# Side-chain edits in a nanobody against a bacterial variant SH3 domain protein

The surface covered by the nanobody, on a bacterial variant SH3 domain protein, was rich in tryptophan and bordered by loops bearing glutamates and other polar residues. All structures and effects on binding reported here came from computation rather than experiment.

Target sequence: MKTWKAITSHTTAYKNPIQLSKGEIVKLGNLAPEENWKDWIWAENDNQLGGWVPVQIIENLEDGKQALILENYSAKELDITKDELVIKIKSLNGWSWVRKISNNDEGWLPDEVLEIDINI

Starting nanobody: QLQLVESGGGLVQAGGSMRLSCAASGSISGYIMGWHRQAPGKQRELVAAIYDDYTLYDDSVKGRFTISRDNTKNTVYLQMNSLKVEDTAVYYCARLWGPSFSYEYWGQGTQVTVSS

Backbone model:
Amino acid sequence: MKTWKAITSHTTAYKNPIQLSKGEIVKLGNLAPEENWKDWIWAENDNQLGGWVPVQIIENLEDGKQALILENYSAKELDITKDELVIKIKSLNGWSWVRKISNNDEGWLPDEVLEIDINI
Amino acid sequence: QLQLVESGGGLVQAGGSMRLSCAASGSISGYIMGWHRQAPGKQRELVAAIYDDYTLYDDSVKGRFTISRDNTKNTVYLQMNSLKVEDTAVYYCARLWGPSFSYEYWGQGTQVTVSS
Repeated sequence: MKTWKAITSHTTAYKNPIQLSKGEIVKLGNLAPEENWKDWIWAENDNQLGGWVPVQIIENLEDGKQALILENYSAKELDITKDELVIKIKSLNGWSWVRKISNNDEGWLPDEVLEIDINI
Repeated sequence: QLQLVESGGGLVQAGGSMRLSCAASGSISGYIMGWHRQAPGKQRELVAAIYDDYTLYDDSVKGRFTISRDNTKNTVYLQMNSLKVEDTAVYYCARLWGPSFSYEYWGQGTQVTVSS
């Protein structure tokens, strides 16, 4: 089992990230405009919450304005400080969903804040 | 590199109104733009954000503050009404990034002081 280490801190100021359930229909916006944030698309649920979702978890509906959510998803980002250790659970589009070893908190981190921790 | 410059801050009496502006040096179309604030000794907190027609607000300002944008002027606004002493802070414009809106670029801030 590989352990990863934060090489810099990451913090978020937003407390209510979008949560989506498999089978939900969402309204789509545009793909993220940054080249290095490719394959994230804007989505809004029925409760007036919006957020970015990976294109891999949606299926566009025929109208081109809505999508079916294919798996449960949280846009939560993890607060982390330099040298904290995590386990990567999955990686999509330059981000990883991780779990902190210290307290089992989970959330997204950009891959650039992590390096593999070599235990020799 | 994108630059964000806030203006419109100053001193205002409680119950008053103030409008902040944020001028961007490049296009803001297609991006999430936000206003944050930081009171002395406190962490910076998200106040409001806007993406296209989507807006969100912190509960403490909902109904009193309105975020808006003018993409042709690359400008974001924060209309603040019914101001309270606890709204006193440095207000920052930001271009927001990430699934939970991690920030990417920050302005230098504008002071808002609400006197009783």

Residues are numbered sequentially along each chain, not by an antibody scheme. In the starting model, the binder's CDR1 and CDR2 loops lay over target W42 and W52, while CDR3 reached target W40, E77, W95 and W108. Each step edited the best design so far, called the template.

## Step 1. P99N+S100W

In CDR3, binder P99 nestled among target W37, W40, A75, E77, W95 and W108, and S100 hydrogen-bonded to target T12, A75 and E77. P99N+S100W was predicted to make the nanobody bind far worse. No reliable placement emerged, so the new contacts were unknown. A polar amide among tryptophans or a bulky indole in place of serine could each have been responsible.

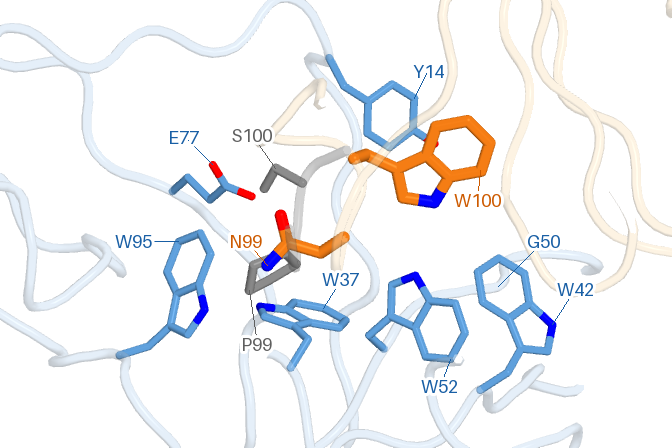
P99N+S100W is overlaid on the template's pose, with old side chains gray, new ones orange, and target residues including W37, E77 and W95 blue. The close-ups each come from a single predicted structure, whose polar contacts are dashed; only those that persist from model to model count as bonds in the text.

## Step 2. Y51I

Binder Y51, in CDR2, rested on target W42 and W52 and hydrogen-bonded to the backbone of target N30. Compared with the template, the binder carrying Y51I showed essentially no change in predicted affinity. Isoleucine kept both tryptophan contacts without the hydrogen bond, suggesting that nonpolar packing mattered more here than the hydroxyl. The template kept its tyrosine.

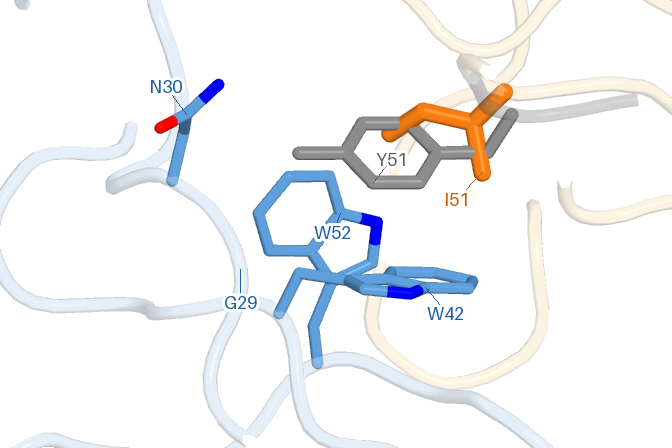
Y51I is shown with target G29, N30, W42 and W52.

## Step 3. P99F

This edit replaced the binder proline that lay against target W37, W40, W95 and W108. The sequence containing P99F was computed to bind far more loosely and could not be positioned with confidence. Hydrophobicity alone was apparently insufficient: a large, rigid ring may have fitted poorly, and proline's restraint on the loop was also gone.

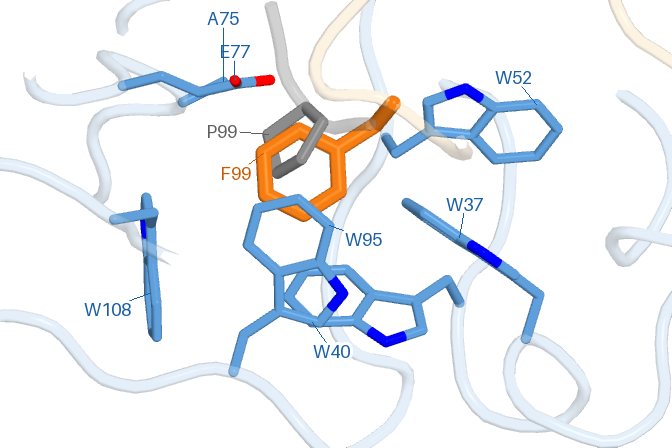
P99F is shown among target W37, W40, W95 and W108.

## Step 4. I32Y+Y51I

Binder I32, in CDR1, shared target W42 and W52 with binder Y51. Introduced together, I32Y+Y51I compromised the predicted affinity. Y32 touched only target W52, which I51 merely grazed, so neither covered W42. Because Y51I alone had been neutral, the likelier cause was the larger residue at position 32, by itself or in combination.

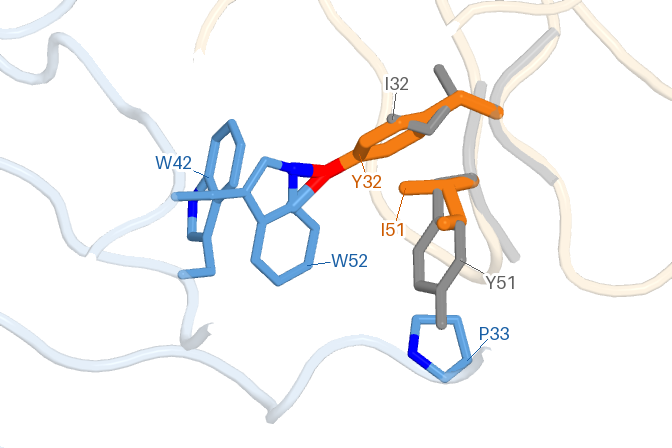
I32Y+Y51I is shown near target P33, W42 and W52, with the earlier binder superimposed on the new pose.

## Step 5. R95K

Binder R95, at the base of CDR3, formed a salt bridge with target E34. R95K was predicted to make the nanobody bind better, and it entered the template. Lysine kept the same bridge, while binder S100 lost its bond to target T12 and binder F101 its contact with target G51. These contacts did not explain the gain.

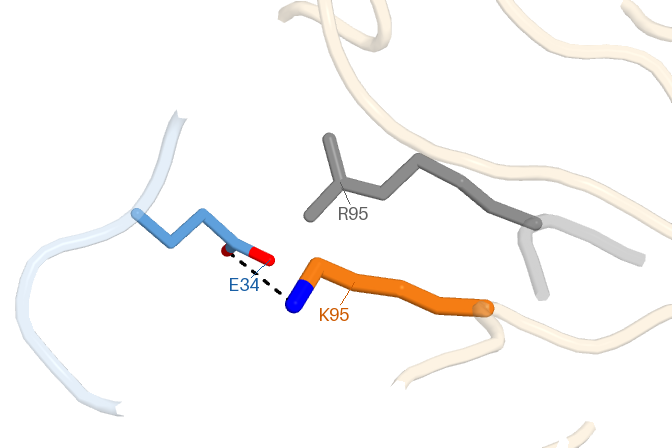
R95K is shown beside target E34.

## Step 6. D52T+W97M

Binder D52, in CDR2, had no lasting contact with the target, whereas W97, in CDR3, lay against target N36, W37, W95 and P110. Relative to the template, D52T+W97M showed a loss of predicted affinity. T52 only brushed target N30, and M97 retained only target W37. The loss of a broad aromatic face was a plausible cause, although the edits were not tested separately.

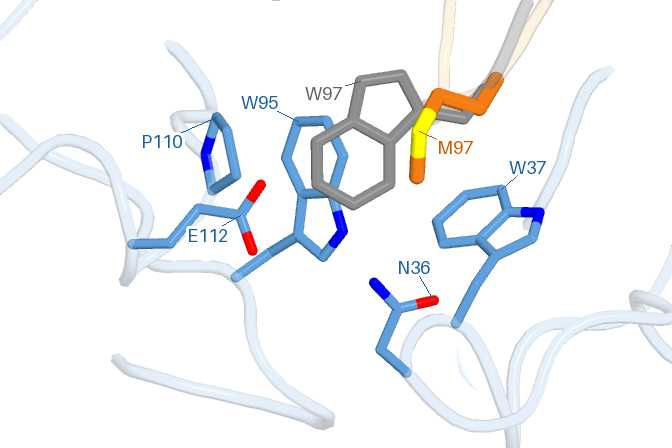
W97M is shown with target N36, W37, W95 and P110.

## Step 7. G98Q+S100G

Binder G98 lightly touched target W37, W52, E77 and W95, and S100 hydrogen-bonded to target A75 and E77. The sequence containing G98Q+S100G was expected to bind far more loosely, and it gave no dependable model of the complex. Glutamine may have crowded the CDR3 tip, while glycine at position 100 removed a hydroxyl and may have loosened the loop.

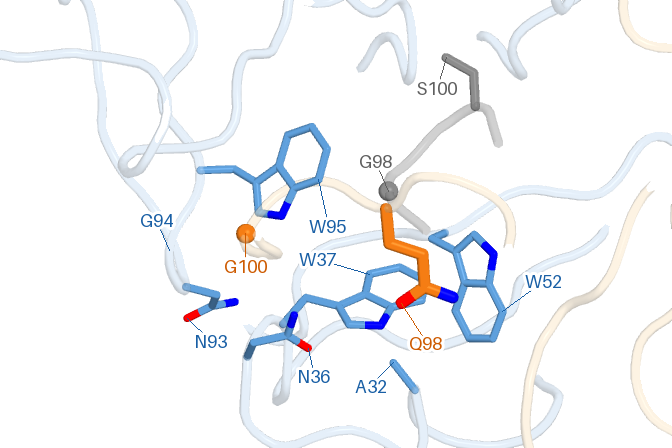
G98Q+S100G is overlaid on the template's pose near target W37, W52 and W95.

## Step 8. K95R+Y103E

Binder K95 paired with target E34, and Y103, later in CDR3, skimmed target T11. With K95R+Y103E, the computed affinity was roughly conserved, and the template was retained. R95 made no persistent contact, and E103 only grazed target T11 and A13. Since lysine had been favored in step 5, Y103E may have offset the reversion, but its own contacts did not show how.

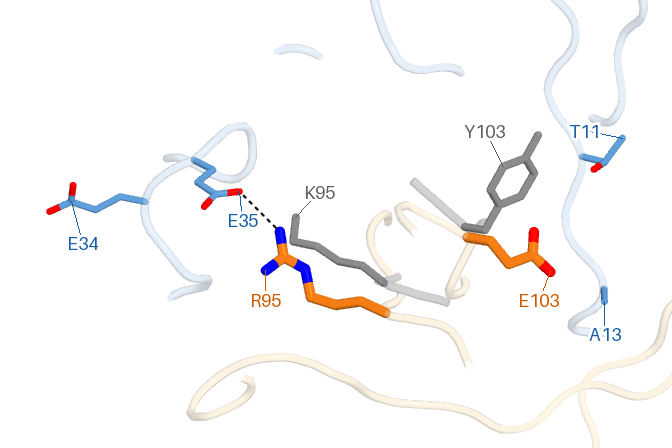
K95R+Y103E is shown with target T11, A13, E34 and E35.

## Step 9. L56K+L96G

Binder L56, in CDR2, leaned on target Y14, while L96, in CDR3, had no regular target partner. L56K+L96G was predicted to make the nanobody bind far worse, leaving its position uncertain. A charge beside the target's tyrosine or added flexibility near the base of CDR3 could have contributed.

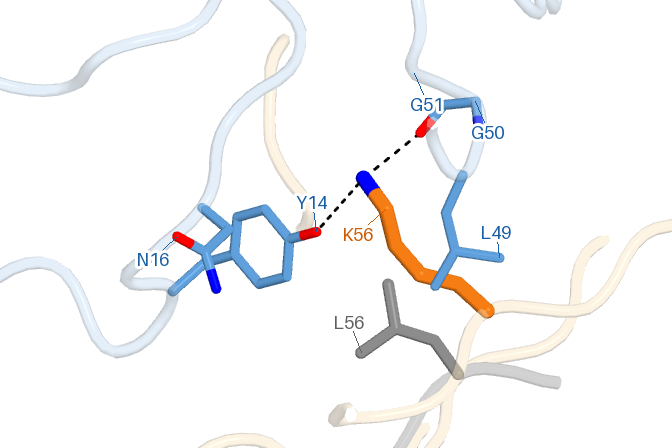
L56K is shown near target Y14, N16 and L49.

## Step 10. I32Y+P99S

In this template, binder I32 contacted target W37 and W52, and P99 sat against target W40, A75, E77, W95 and W108. The binder carrying I32Y+P99S showed a large loss of predicted affinity. No trustworthy contacts could be assigned. Either edit was a plausible cause, since tyrosine added bulk in CDR1 and serine offered the tryptophans little nonpolar surface.

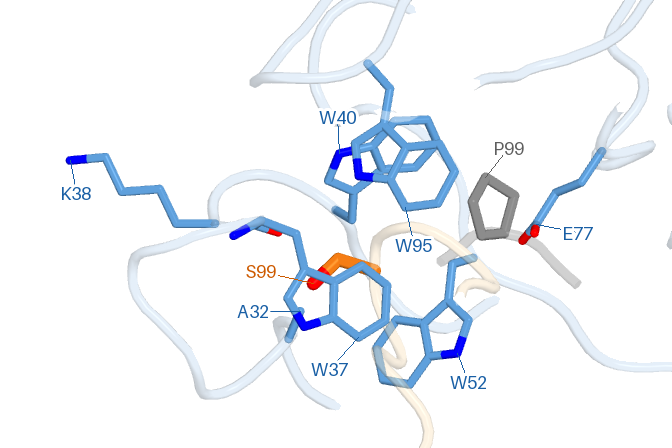
P99S is overlaid on the template's pose near target W37, W40, E77 and W95.

## Step 11. I32L+Y54W

Binder I32 touched target W37 and W52, and Y54, in CDR2, lay on target W42 and E44. The sequence containing I32L+Y54W was computed to bind far more tightly and became the template.

L32 spanned target W42 and W52. W54 kept the tyrosine's contacts, extended over target L49 and G50, and hydrogen-bonded to the backbone of target Q48. Nearby, binder D53 gained a salt bridge with target K27, though it also approached the like charge of target E44. The larger indole and the differently branched leucine probably fitted the surface around W42 better, but their shares of the gain were not resolved.

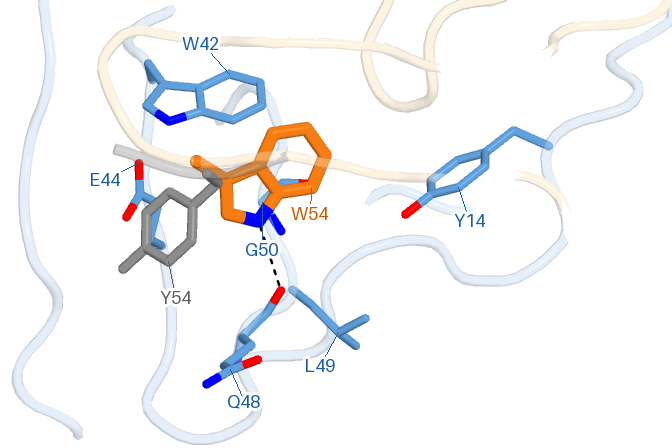
Y54W is shown with target W42, E44, Q48, L49 and G50, with the earlier binder superimposed on the new pose.

## Step 12. W97R+F101V

In CDR3, binder W97 contacted target E34 and W37, and F101 lay against target Y14, W42, G51 and W52. Introducing W97R+F101V severely compromised the modelled affinity. R97 kept only target W37, forming no salt bridge with E34, and V101 kept only target Y14. Removing two aromatic rings probably left too much of this nonpolar surface uncovered.

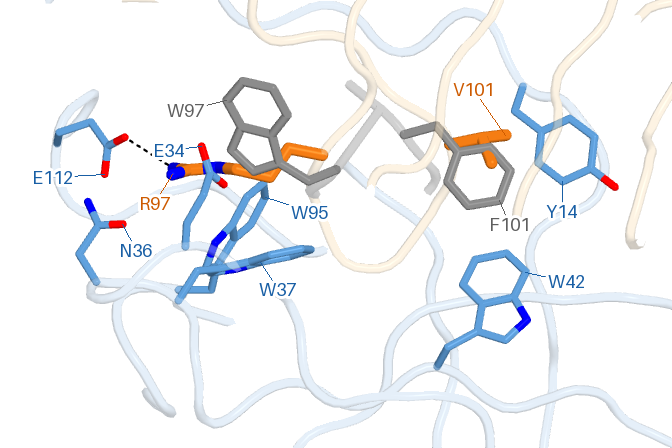
W97R+F101V is shown with target Y14, E34, W37 and W42.

## Step 13. L32F

Binder L32 bridged target W42 and W52. L32F was predicted to make the nanobody bind far worse. F32 reached only W52, binder Y31 lost its packing against target P33, and binder Y51 lost its contacts with target G29 and N30. As with tyrosine in step 4, an aromatic ring seemed too bulky here and may have displaced its neighbors.

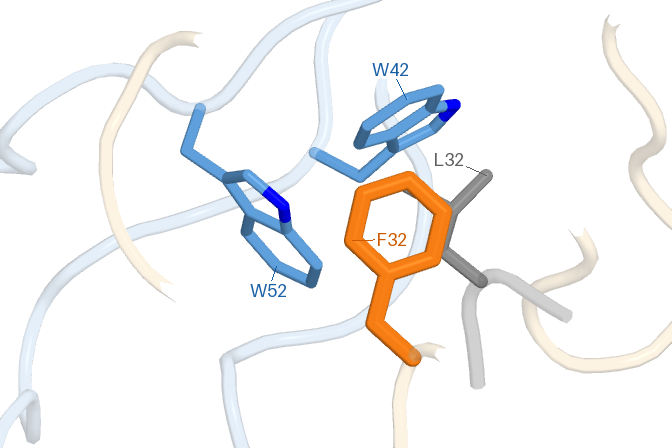
L32F is shown beside target W42 and W52.

## Step 14. L56N+W97F

Binder L56 rested on target Y14, and W97 on target E34 and W37. Compared with the template, the binder carrying L56N+W97F showed a gain in predicted affinity, and both edits were carried forward.

N56 still touched target Y14, while F97 added target A32 and P33 to the earlier contacts. Hydrogen bonds also appeared from binder Y31 to target E34 and from binder framework residue R44 to target T11. The smaller ring may have settled more closely against the target loop, although a contribution from asparagine could not be excluded.

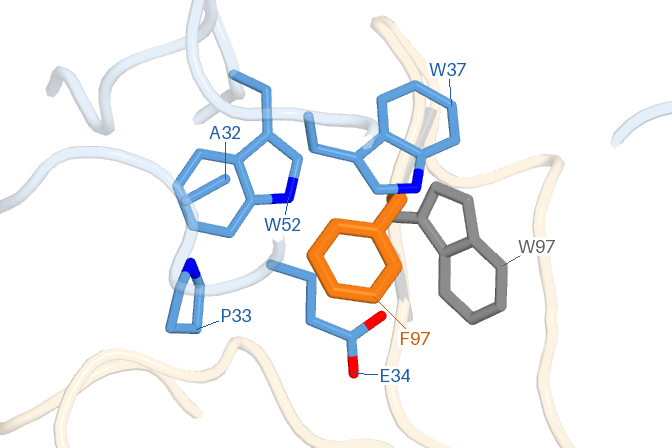
W97F is shown with target A32, P33, E34 and W37.

## Step 15. S100F+F101V

Binder S100 hydrogen-bonded to target T12, A75 and E77, and F101 covered target Y14, W42, G51 and W52. The sequence containing S100F+F101V was expected to bind far more loosely. F100 scarcely reached target E77, and V101 held no stable contact. The pair thus removed both polar bonds and aromatic packing, and a ring placed one position earlier apparently could not compensate.

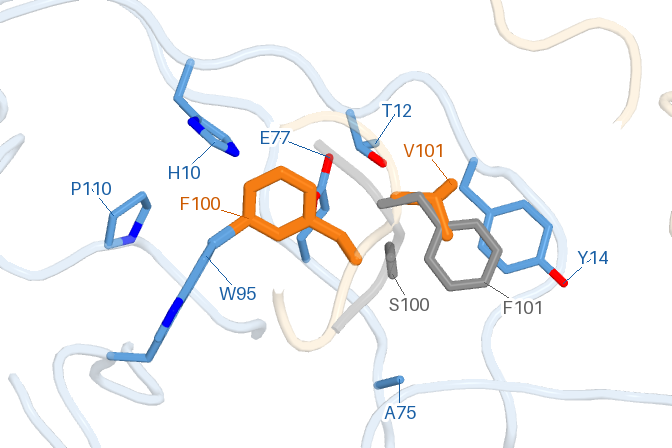
S100F+F101V is shown near target T12, Y14, A75 and E77.

## Step 16. F101E

Besides packing against target Y14, W42, G51 and W52, binder F101 bonded through its backbone to target E77. Introduced alone, F101E greatly reduced the computed affinity. Glutamate retained only the Y14 contact, and the links from binder R44 to target T11 and binder D53 to target K27 disappeared. A carboxylate probably suited this nonpolar patch poorly. Together with both valine-containing variants, the result pointed to a need for a large hydrophobic side chain.

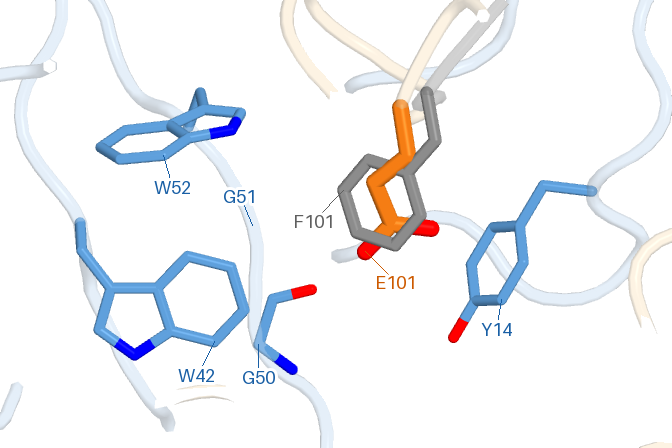
F101E is shown with target Y14, W42, G51 and W52.

## Step 17. S29F

Binder S29, in CDR1, made no sustained contact with the target. S29F was predicted to leave binding about the same and was not retained. F29 lay against target N30, but covering a polar residue at the rim presumably offered little benefit.

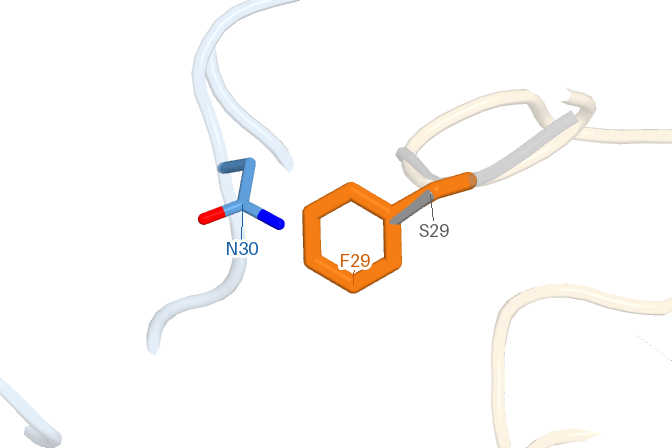
S29F is shown beside target N30.

## Step 18. W54Y+S102G

Binder W54 covered target W42, E44, L49 and G50 and bonded to the Q48 backbone, while S102, in CDR3, hydrogen-bonded to target H10 and E77. Against the template, W54Y+S102G showed a large loss of predicted affinity. Y54 kept the same packing partners and bonded to the backbone of target G50 instead. G102 made only a backbone bond to target E77. The smaller ring, the missing serine hydroxyl or both may have accounted for the loss.

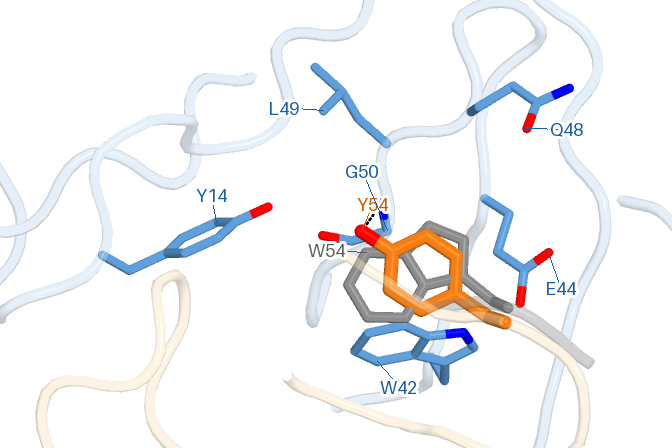
W54Y is shown with target W42, E44, Q48, L49 and G50.

## Step 19. P99R

Binder P99 sat among target W40, A75, E77, W95 and W108. The sequence containing P99R was computed to bind more loosely. Arginine kept all those partners and added hydrogen bonds to target Y73, E77 and the L92 backbone, but binder R44 lost its bonds to target T11. Its flexible chain seemed easier to accommodate than phenylalanine had been, yet the new bonds may not have repaid the cost of partly burying a charge and giving up proline's rigidity.

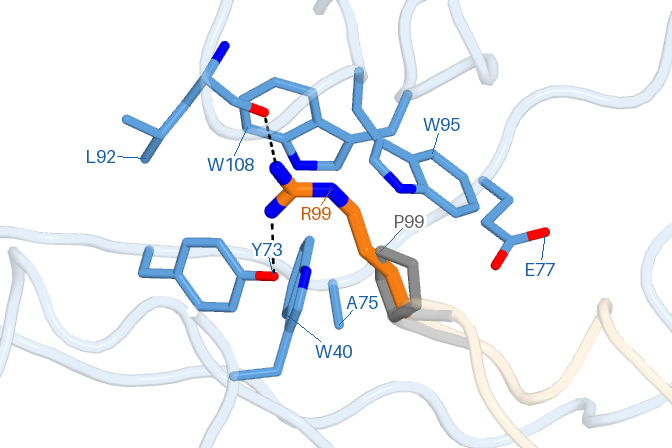
P99R is shown with target W40, Y73, E77, L92, W95 and W108.

## The resulting design and the target's preferences

The best design was the template from step 14, carrying I32L+Y54W+L56N+R95K+W97F. It was predicted to bind far better than the starting nanobody, and its interface was modelled with confidence.

Final nanobody: QLQLVESGGGLVQAGGSMRLSCAASGSISGYLMGWHRQAPGKQRELVAAIYDDWTNYDDSVKGRFTISRDNTKNTVYLQMNSLKVEDTAVYYCAKLFGPSFSYEYWGQGTQVTVSS

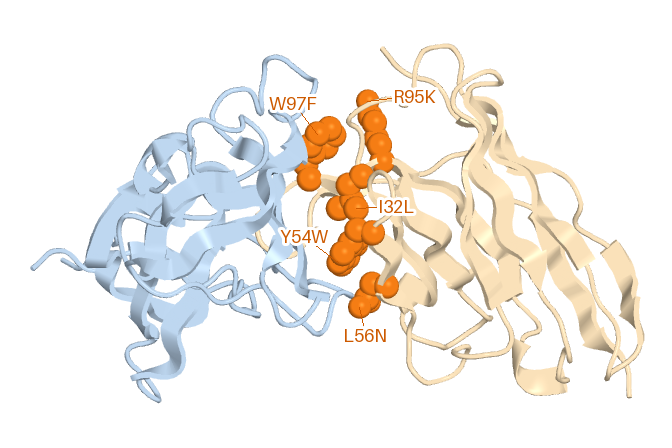
The whole final complex is shown with the target pale blue, the binder pale orange and the side chains that differ from the start as orange spheres.

The predictions favored a CDR3 tip with compact, rigid P99 against target W40, W95 and W108, and aromatic F101 against target Y14, W42 and W52. Binder S100 and S102 supplied small hydrogen-bonding side chains around target E77, although neither was edited alone. Around this core, the favored binder had aliphatic L32 on target W42 and W52, a broad indole at position 54, a phenyl ring at 97 and lysine at 95 opposite target E34. The gains involving positions 32, 54 and 97 all came from paired edits.

Binder positions 29 and 51 tolerated the single substitutions tried, and position 56 accepted asparagine alongside W97F. The predictions argued against replacing P99, placing an aromatic ring at 32, shrinking or charging F101, and, on the evidence of paired edits, introducing glycine into CDR3. Overall, they favored nonpolar side chains sized to fit the target's tryptophans, with the neighboring hydrogen bonds kept intact.